The target is a putative nickel-responsive regulator from the TACK group.

Target sequence: MTEGVVRTGISLPANLLREFDELIRARGYKNRSKAISDALVHYISEYRWEMAEKEVVGVISLVYDRETRGVSDALTELEHSYSRNIISTLHVHITEDRCLEVIVARGYASDINRLAGRLMSQRGVVQLKLLTT

Starting antibody Fv, numbered sequentially along each chain: VH: DVQLQESGPSLVKPSQTLSLTCSVTGDSVSKKGWSWIRKFPGNRLEYMGYVSRMGLRYYNPSLKSRISITRDTSKNQYYLDLNSVTTEDTATYYCANRILEYWGQGTLVTVSA VL: DIVLTQSPATLSVTPGNSVSLSCRASQSISLYLHWYQQKSHESPRLLIKYAAARLSGIPSRFSGSGSGTDFTLSINSVETEDFGMYFCQQSYELPFTFGGGTKLEIK

Modelled complex:
């Protein structure tokens, strides 16, 4: 279901590439692209592993159309399921049909990002911004 | 080298509180998040919850009203309390770090009259 | 909760042969799938993180693949020390959930 391969060019320091080619040859790689792909998988995996332990404070700012049926209840239910992370909320009527909600949250970055994503995906939410420390 | 060791009673009576201790060596309890997991007879694993580095708690909704996870940074330990147990809480209980990389040996707790 | 379905429940294999273990998620979990081995009377041992990234010290005969909903753990040339239970686990959303396991046993 995902894309196959994408062809691209990169520029690398010559000494770095020579050292890399020597090492991958010694390890039995026939294809430089495969060796680079494996290195990228490990780099991305280590980043994700590190981020899995990162706790942040975030501010979620969202605007929603109050006339969308059930939007207020849907947002409240989602926020309740993340109540452990929510420090405070501010609710402001911007116009007759638009509300701003500001949520201050704390926890693992993955939880804060998921809350923001689930809020953004609710019908009636027209804008969402997330700022984390 | 991080090591985790569960301790506590192996037998608990129905309606009592199951209390377990995880002792951590090779890392600081205050600098990481820590989890409890259990494995039922029949090899079903259930994630129970965590306490985060900042002191936040997550509890699996299936257990939310009965579970408490706490820590004592001076003893380098964290704890599981499970209230009002029934025979269905019989399981092997594991402590682990929050990302489930390092696990303790596990301790079998039987809930029986 | 995200349900992880592992198949087969039991896999009998002669040492030296290769096998593949399946884990299917009830919704897309991107690459947030991890594989564990658990032998009798031992705690789970993490083998593969994020679908394909083998942990240090894990033999190269273990490899993982997949994304989204379908994931595979492959063991090339199974050794006698590989027999035991294998679990997948998702970390895409809380609560984290585990598959029901695949028992790898000697044929």
């Amino acid at each position: 279901m995902t894309e196959g391969v994408v062809r691209t060019g990169i520029s690398l320091p010559a000494n770095l590439l020579r050292e890399f080619d020597e090492l991958i040859r010694a390890r039995g790689y026939k294809n430089r692209s495969k060796a680079i792909s494996d290195a990228l998988v490990h780099y991305i995996s280590e980043y994700r592993w590190e981020m899995a332990e990162k706790e942040v404070v975030g501010v979620i700012s969202l605007v929603y159309d109050r006339e969308t049926r059930g939007v207020s209840d849907a947002l409240t239910e989602l926020e309740h399921s993340y109540s452990r992370n929510i420090i405070s909320t501010l609710h402001v009527h911007i116009t007759e049909d638009r509300c701003l909600e500001v949520i201050v949250a704390r926890g693992y970055a993955s939880d804060i990002n998921r809350l923001a994503g689930r809020l953004m995906s609710q019908r009636g939410v027209v804008q969402l911004k997330l700022l984390t420390t | 080298d991080v090591q985790l060791q569960e301790s506590g009673p192996s037998l608990v009576k129905p309606s009592q509180t199951l209390s377990l201790t995880c002792s951590v060596t090779g890392d600081s309890v205050s600098k990481k998040g820590w989890s409890w997991i259990r494995k039922f007879p029949g090899n079903r694993l259930e994630y129970m919850g965590y306490v985060s580095r900042m002191g936040l708690r997550y509890y699996n909704p299936s257990l939310k009203s009965r579970i408490s996870i706490t820590r004592d940074t001076s003893k380098n330990q964290y704890y599981l309390d499970l209230n009002s147990v029934t025979t269905e809480d019989t399981a092997t209980y594991y402590c682990a770090n929050r990302i489930l990389e390092y696990w303790g040996q596990g301790t079998l707790v039987t809930v029986s009259a | 909760d995200i349900v992880l379905t592992q198949s087969p429940a039991t896999l009998s294999v002669t040492p030296g042969n290769s096998v593949s273990l399946s884990c299917r998620a009830s919704q897309s979990i991107s690459l947030y799938l991890h594989w564990y081995q658990q032998k009798s009377h031992e705690s789970p041992r993490l083998l593969i993180k994020y679908a394909a990234a083998r942990l240090s010290g894990i033999p190269s005969r273990f490899s993982g693949s997949g994304s989204g909903t379908d994931f595979t753990l492959s063991i090339n040339s199974v050794e006698t020390e590989d027999f035991g239970m294998y679990f997948c686990q998702q970390s895409y959303e809380l609560p984290f959930t585990f598959g029901g396991g695949t028992k790898l046993e000697i044929k």

All structures and binding outcomes here are computed predictions, with no experiment behind them.

## Mutant 1: two prolines

The changes are heavy-chain I99→P and light-chain Y50→P. I99, in CDR-H3, lies against target W49, A52 and E53. Y50, in CDR-L2, covers target S45, R48 and W49 on the same helix and hydrogen-bonds to the R48 backbone.

With both present, the predicted hold loosens drastically, and the starting design stays. No reliable pose emerges. Either proline could distort its loop or leave the helix uncovered.

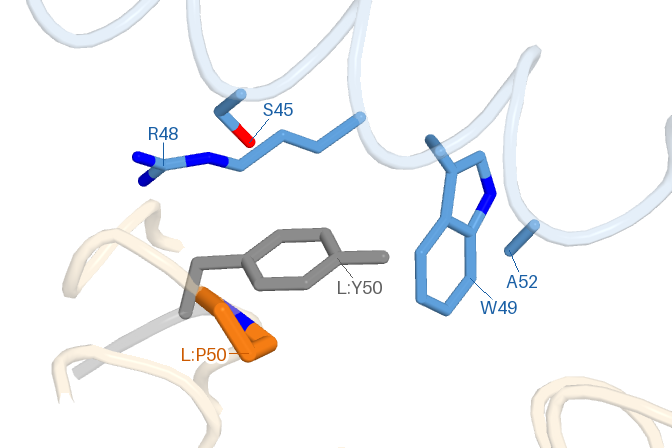
Light-chain Y50→P, overlaid on the earlier pose, beside target S45, R48, W49 and A52, with the old side chain gray, the new one orange and target residues blue. Only one of the repeated predictions is pictured each time, with dashes for its possible hydrogen bonds; a bond that most other predictions lack is treated as absent in the text.

## Mutant 2: three loops

Heavy-chain I99→P now comes with heavy-chain R53→Q and light-chain Y32→D. R53 hydrogen-bonds to target E55 through its backbone, and Y32 grazes target R48.

The modelled grip tightens, and all three changes carry forward. Q53 keeps the backbone bond, D32 makes no lasting contact, and P99 retains target W49 and E53. Neighbouring heavy-chain R98 gains a salt bridge to E53, which may explain the improvement. Since P99 is tolerated, light-chain P50 is the likelier problem in mutant 1.

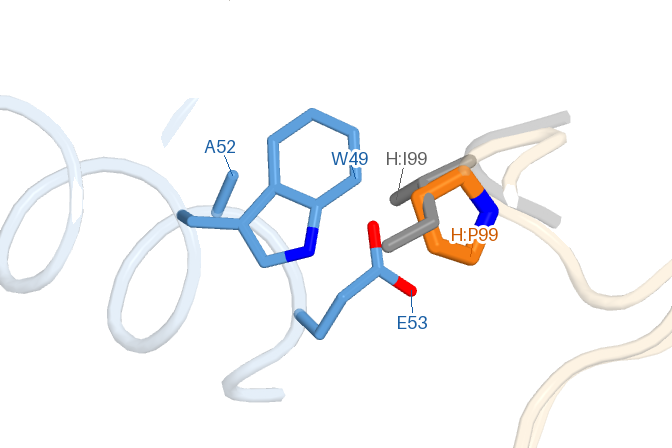
Heavy-chain I99→P beside target W49, A52 and E53.

## Mutant 3: around Y108

This mutant combines heavy-chain G33→D, Y50→M and Y58→S with light-chain Y92→K. Heavy-chain Y50 rests on target Y108, which G33 brushes. Y58 leans on target R84, and Y92 just reaches target R114.

The complex is predicted to bind far less tightly than the best design so far, and is set aside without a dependable pose. Removing three aromatic rings while adding charges plausibly spoils the packing.

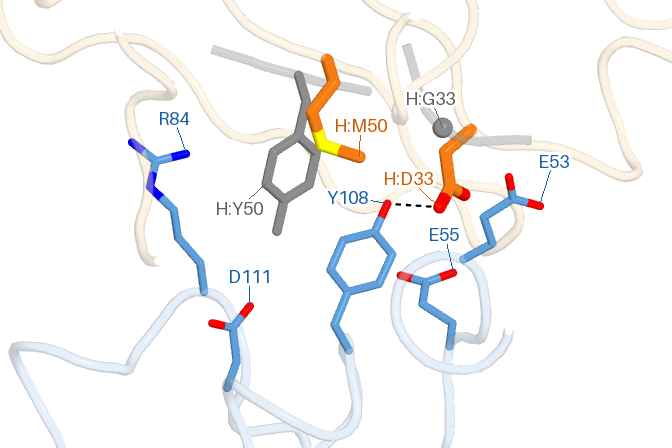
Heavy-chain G33→D and Y50→M near target E53, E55, R84, Y108 and D111.

## Mutant 4: charged positions

The changes are heavy-chain L56→E and R98→M, and light-chain K49→N and Y50→W. L56 touches target R106, and R98 spans target E53 and Y108. Framework K49 pairs with target E46 and, like Y50, flanks target W49.

They yield a much weaker predicted grip, and none is kept. The pose is uncertain, but methionine and asparagine cannot form the salt bridges to E53 and E46, a likely cost.

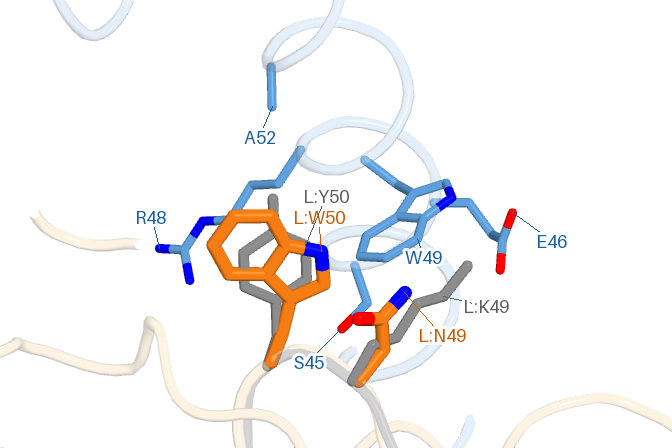
Light-chain Y50→W and K49→N, overlaid on the earlier pose, beside target S45, E46, R48, W49 and A52.

## Mutant 5: CDR-H2 and CDR-L3

Heavy-chain L56→P alters the residue against target R106, and light-chain E93→M replaces one that skims target R114.

With these changes, the predicted hold stays about the same, so the best design so far stands. P56 still meets R106, and M93 settles against R114. Arginine's long aliphatic stem can accept nonpolar neighbours, which probably explains the tolerance.

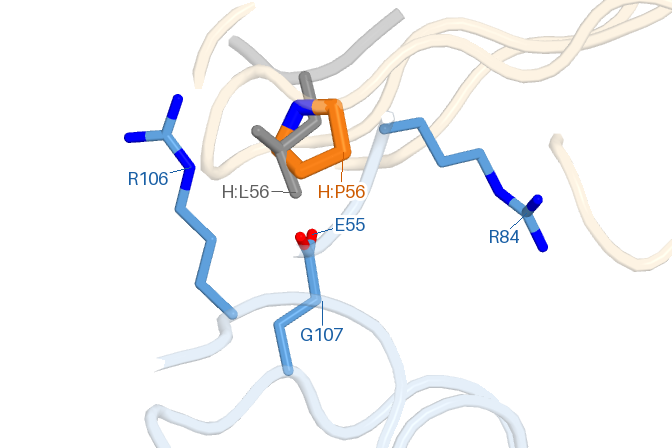
Heavy-chain L56→P near target E55, R84, R106 and G107.

## Mutant 6: polar positions

Heavy-chain S30→A, Q53→S and R57→I accompany light-chain E93→D. S30 has no stable contact, and Q53 bonds to target E55 through its backbone. R57 and E93 lightly touch target R84 and R114, respectively.

The computed grip is essentially unchanged, and the mutant is not adopted. Yet S53 adds a hydrogen bond to E55, and D93 forms salt bridges with target R114 and R118. Such bonds may only repay the cost of displacing water.

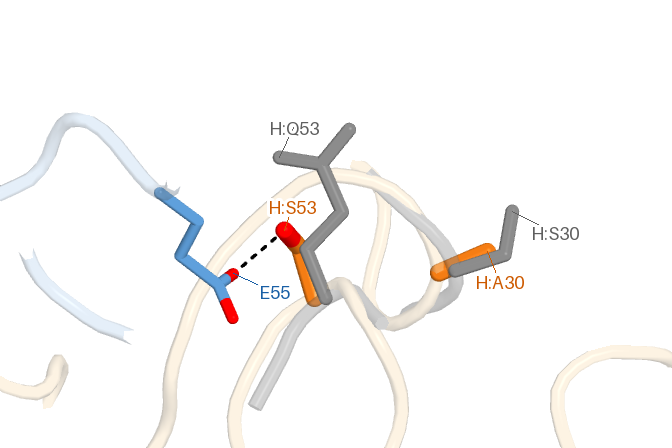
Heavy-chain Q53→S and S30→A with target E55.

## Mutant 7: CDR-H2 and CDR-H3

The heavy chain takes L56→H, R57→K and R98→P. L56 meets target R106, R57 grazes target R84, and R98 pairs with target E53 while lying on Y108.

This complex is expected to bind much less tightly, and is dropped. It has no trustworthy pose. As in mutant 4, R98 is gone, suggesting that its charge and reach matter, although neither mutant isolates it.

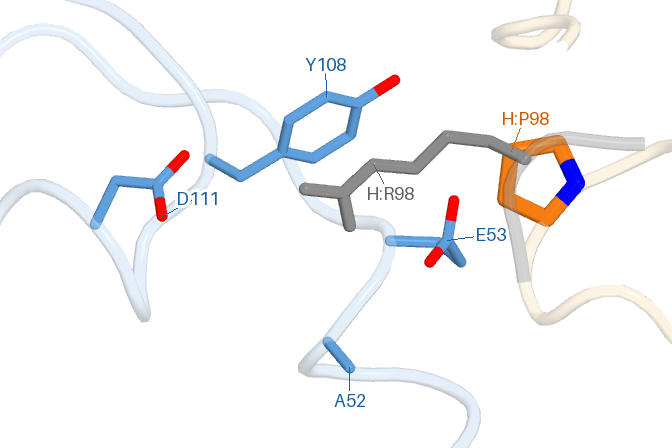
Heavy-chain R98→P, overlaid on the earlier pose, near target A52, E53, Y108 and D111.

## Mutant 8: smaller side chains

Heavy-chain L56→V shortens the residue on target R106. Light-chain Y50→L removes the ring covering target S45, R48 and W49.

The pair yields a firmer predicted grip and becomes the best design so far. V56 contacts target R84 as well as R106. L50 keeps all three helix contacts, though the hydrogen bond to R48 goes, as does the packing of heavy-chain E101 against W49. Compact hydrophobic groups may simply fit better, but either change could be responsible.

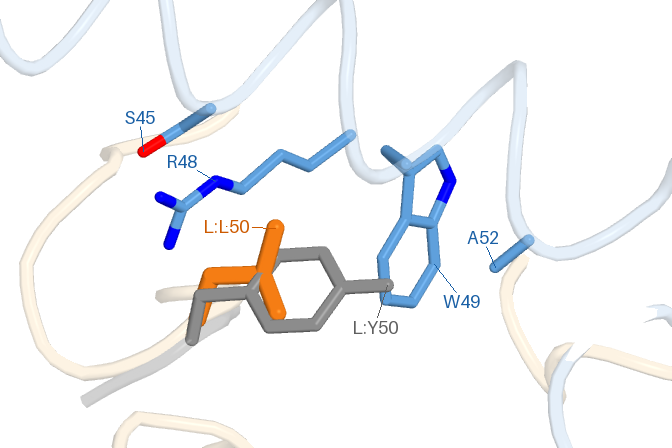
Light-chain Y50→L beside target S45, R48, W49 and A52.

## Mutant 9: two reversions

Heavy-chain P99→I and light-chain L50→Y restore the starting residues. P99 touches target W49 and E53, while L50 touches S45, R48 and W49.

With both restored, the predicted hold loosens, so P99 and L50 stay. I99 regains target A52 and heavy-chain E101 again lies against W49, but heavy-chain R98 loses its salt bridge to E53 and light-chain H34 loses W49. That bridge appeared with P99 and disappears without it, hinting that proline positions R98.

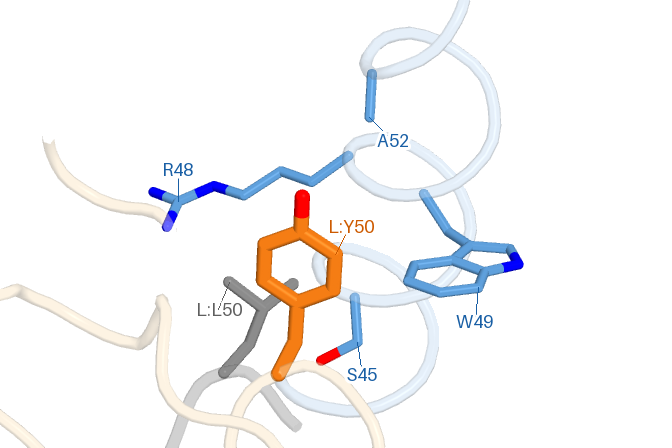
Light-chain L50→Y beside target S45, R48, W49 and A52.

## Mutant 10: moving aromatic rings

The changes are heavy-chain S52→T and Y58→G, and light-chain L31→F and L50→F. S52 hydrogen-bonds to target E55 and touches Y108, while Y58 rests on target R84. L31 brushes target R48, and L50 covers S45, R48 and W49.

The modelled grip weakens sharply, and nothing is retained. T52 and F50 preserve their contacts, and F31 lies against R48. However, G58 nearly loses R84, and heavy-chain E101 loses its hydrogen bond to target W49. Those losses probably outweigh the added packing.

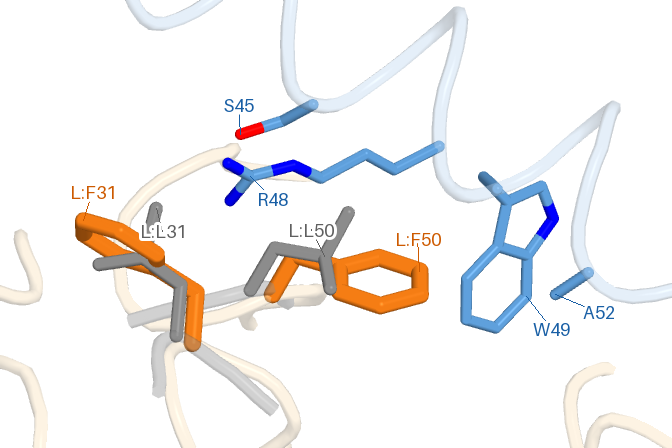
Light-chain L50→F and L31→F beside target S45, R48, W49 and A52.

## Mutant 11: redistributing charge

Heavy-chain Q53→D and M54→R join light-chain K49→F. Q53 and M54 both bond to target E55 through their backbones, and M54 also touches R106. K49 pairs with target E46 and lies against W49.

The complex is predicted to be far weaker, with no convincing pose, and is discarded. Phenylalanine forfeits the E46 bridge, while the new heavy-chain charges may face repulsion from target E55 and R106.

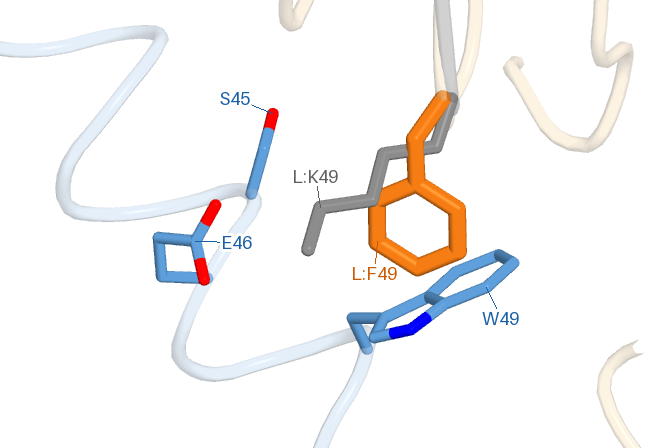
Light-chain K49→F, overlaid on the earlier pose, beside target S45, E46 and W49.

## Mutant 12: near the target's arginines

The changes are heavy-chain V56→W and light-chain E93→A. V56 contacts target R84 and R106, and E93 by now forms salt bridges with target R114 and R118.

They yield a less firm predicted grip and are not kept. W56 loses R84, and A93 loses both bridges, although light-chain Y92 gains packing against R114. Since replacing E93 in mutant 5 cost nothing evident, the bulky tryptophan is suspect, but E93 had fewer contacts to lose then.

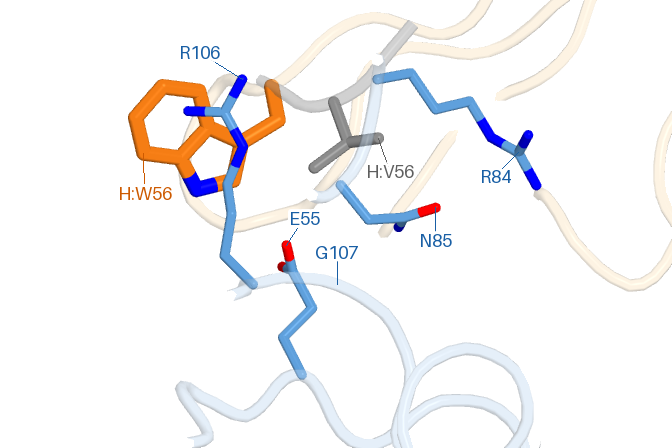
Heavy-chain V56→W near target E55, R84, N85, R106 and G107.

## Mutant 13: CDR-H1 and CDR-H2

The heavy chain takes G33→F, Q53→N, M54→D and V56→W. G33 skims target Y108, Q53 and M54 bond to target E55, and M54 and V56 both touch target R106.

With all four present, the predicted hold loosens greatly, and the best design so far remains. No pose is reliable. D54 would put negative charge beside E55, and the two large rings may crowd the target's strands.

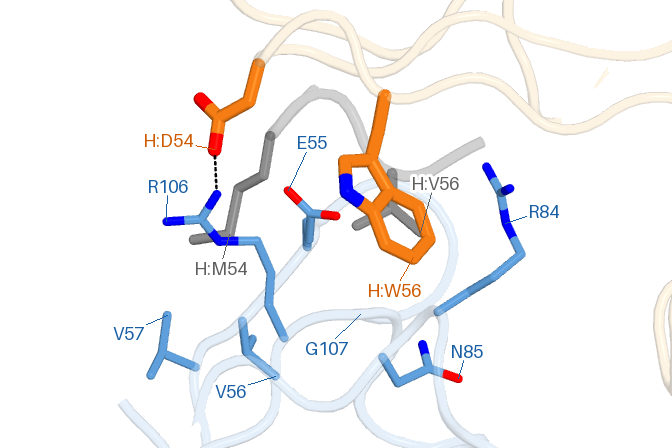
Heavy-chain M54→D and V56→W near target E55, V56, V57, R84, N85, R106 and G107.

## Mutant 14: the light-chain loops

The light chain takes L31→N, A52→R, L94→S and F96→W. L31 grazes target R48, A52 grazes V41, and L94 just reaches R84 and D111. F96 makes no persistent target contact.

The computed grip tightens, and all four carry forward. R52 now lies against target V41, N31 still only brushes R48, and S94 and W96 have no steady contact. The longer reach of R52 may help, but the contacts explain little of this gain.

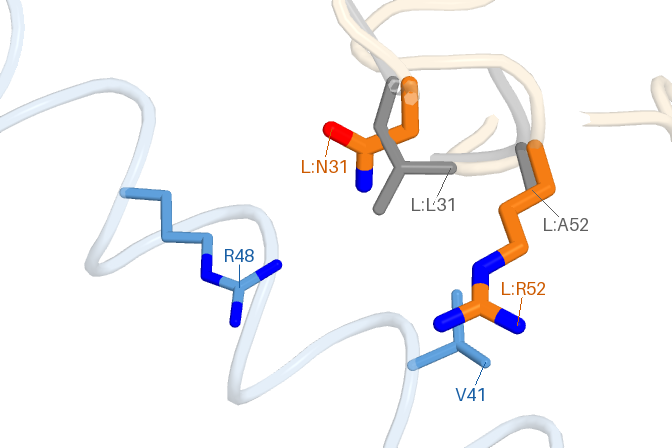
Light-chain A52→R and L31→N with target V41 and R48.

## Mutant 15: strand and helix contacts

The heavy-chain changes are M54→F, V56→Q and P99→G. M54 lies across target E55, V56 and R106, with backbone bonds to E55 and R106. Heavy-chain V56 touches target R84 and R106, and P99 rests on target W49 and E53.

The complex is predicted to bind far less tightly, and is set aside. F54 retains only E55, Q56 trades packing for hydrogen bonds to the R84 and R106 backbones, and G99 hardly reaches the helix. Heavy-chain Y50 loses its bond to target D111, which R98 now pairs with. The new polar contacts apparently cannot replace the lost packing.

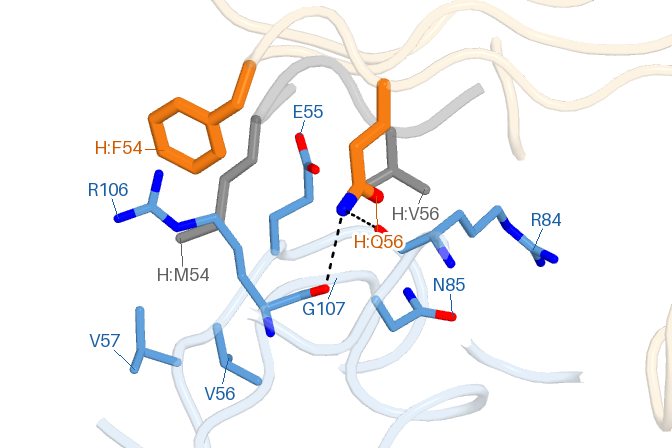
Heavy-chain V56→Q and M54→F near target E55, V56, V57, R84, N85, R106 and G107.

## What the target wants

The best design overall is mutant 14, with a confidently modelled interface and far better predicted binding than the start. It carries heavy-chain R53→Q, L56→V and I99→P, and light-chain L31→N, Y32→D, Y50→L, A52→R, L94→S and F96→W.

Final sequence: VH: DVQLQESGPSLVKPSQTLSLTCSVTGDSVSKKGWSWIRKFPGNRLEYMGYVSQMGVRYYNPSLKSRISITRDTSKNQYYLDLNSVTTEDTATYYCANRPLEYWGQGTLVTVSA VL: DIVLTQSPATLSVTPGNSVSLSCRASQSISNDLHWYQQKSHESPRLLIKLARARLSGIPSRFSGSGSGTDFTLSINSVETEDFGMYFCQQSYESPWTFGGGTKLEIK

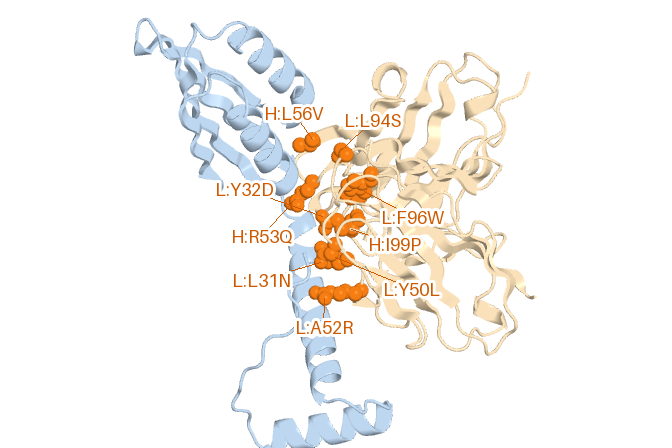
The final complex, with the target pale blue, the binder pale orange and side chains that differ from the start as orange spheres.

The predictions favor a snug enclosure for target W49, built from light-chain H34, L46, K49 and L50 and heavy-chain P99, with a hydrogen bond from heavy-chain E101. On either side, they favor positive charges, with light-chain K49 meeting target E46 and heavy-chain R98 meeting target E53.

Along the target's strands, they favor heavy-chain S52 and the backbone at 53 and 54 bonding to E55, flexible M54 against R106, and a compact nonpolar residue at heavy-chain 56. Heavy-chain tyrosines 50 and 58 cover target Y108 and R84.

Most changes were tested in groups, so individual credit is uncertain. Still, the predictions disfavor removing those charges or tyrosines, adding bulk at heavy-chain 33 or 56, replacing M54, and placing proline or a ring at light-chain 50. Extra polar bonds alone do not guarantee a better predicted grip.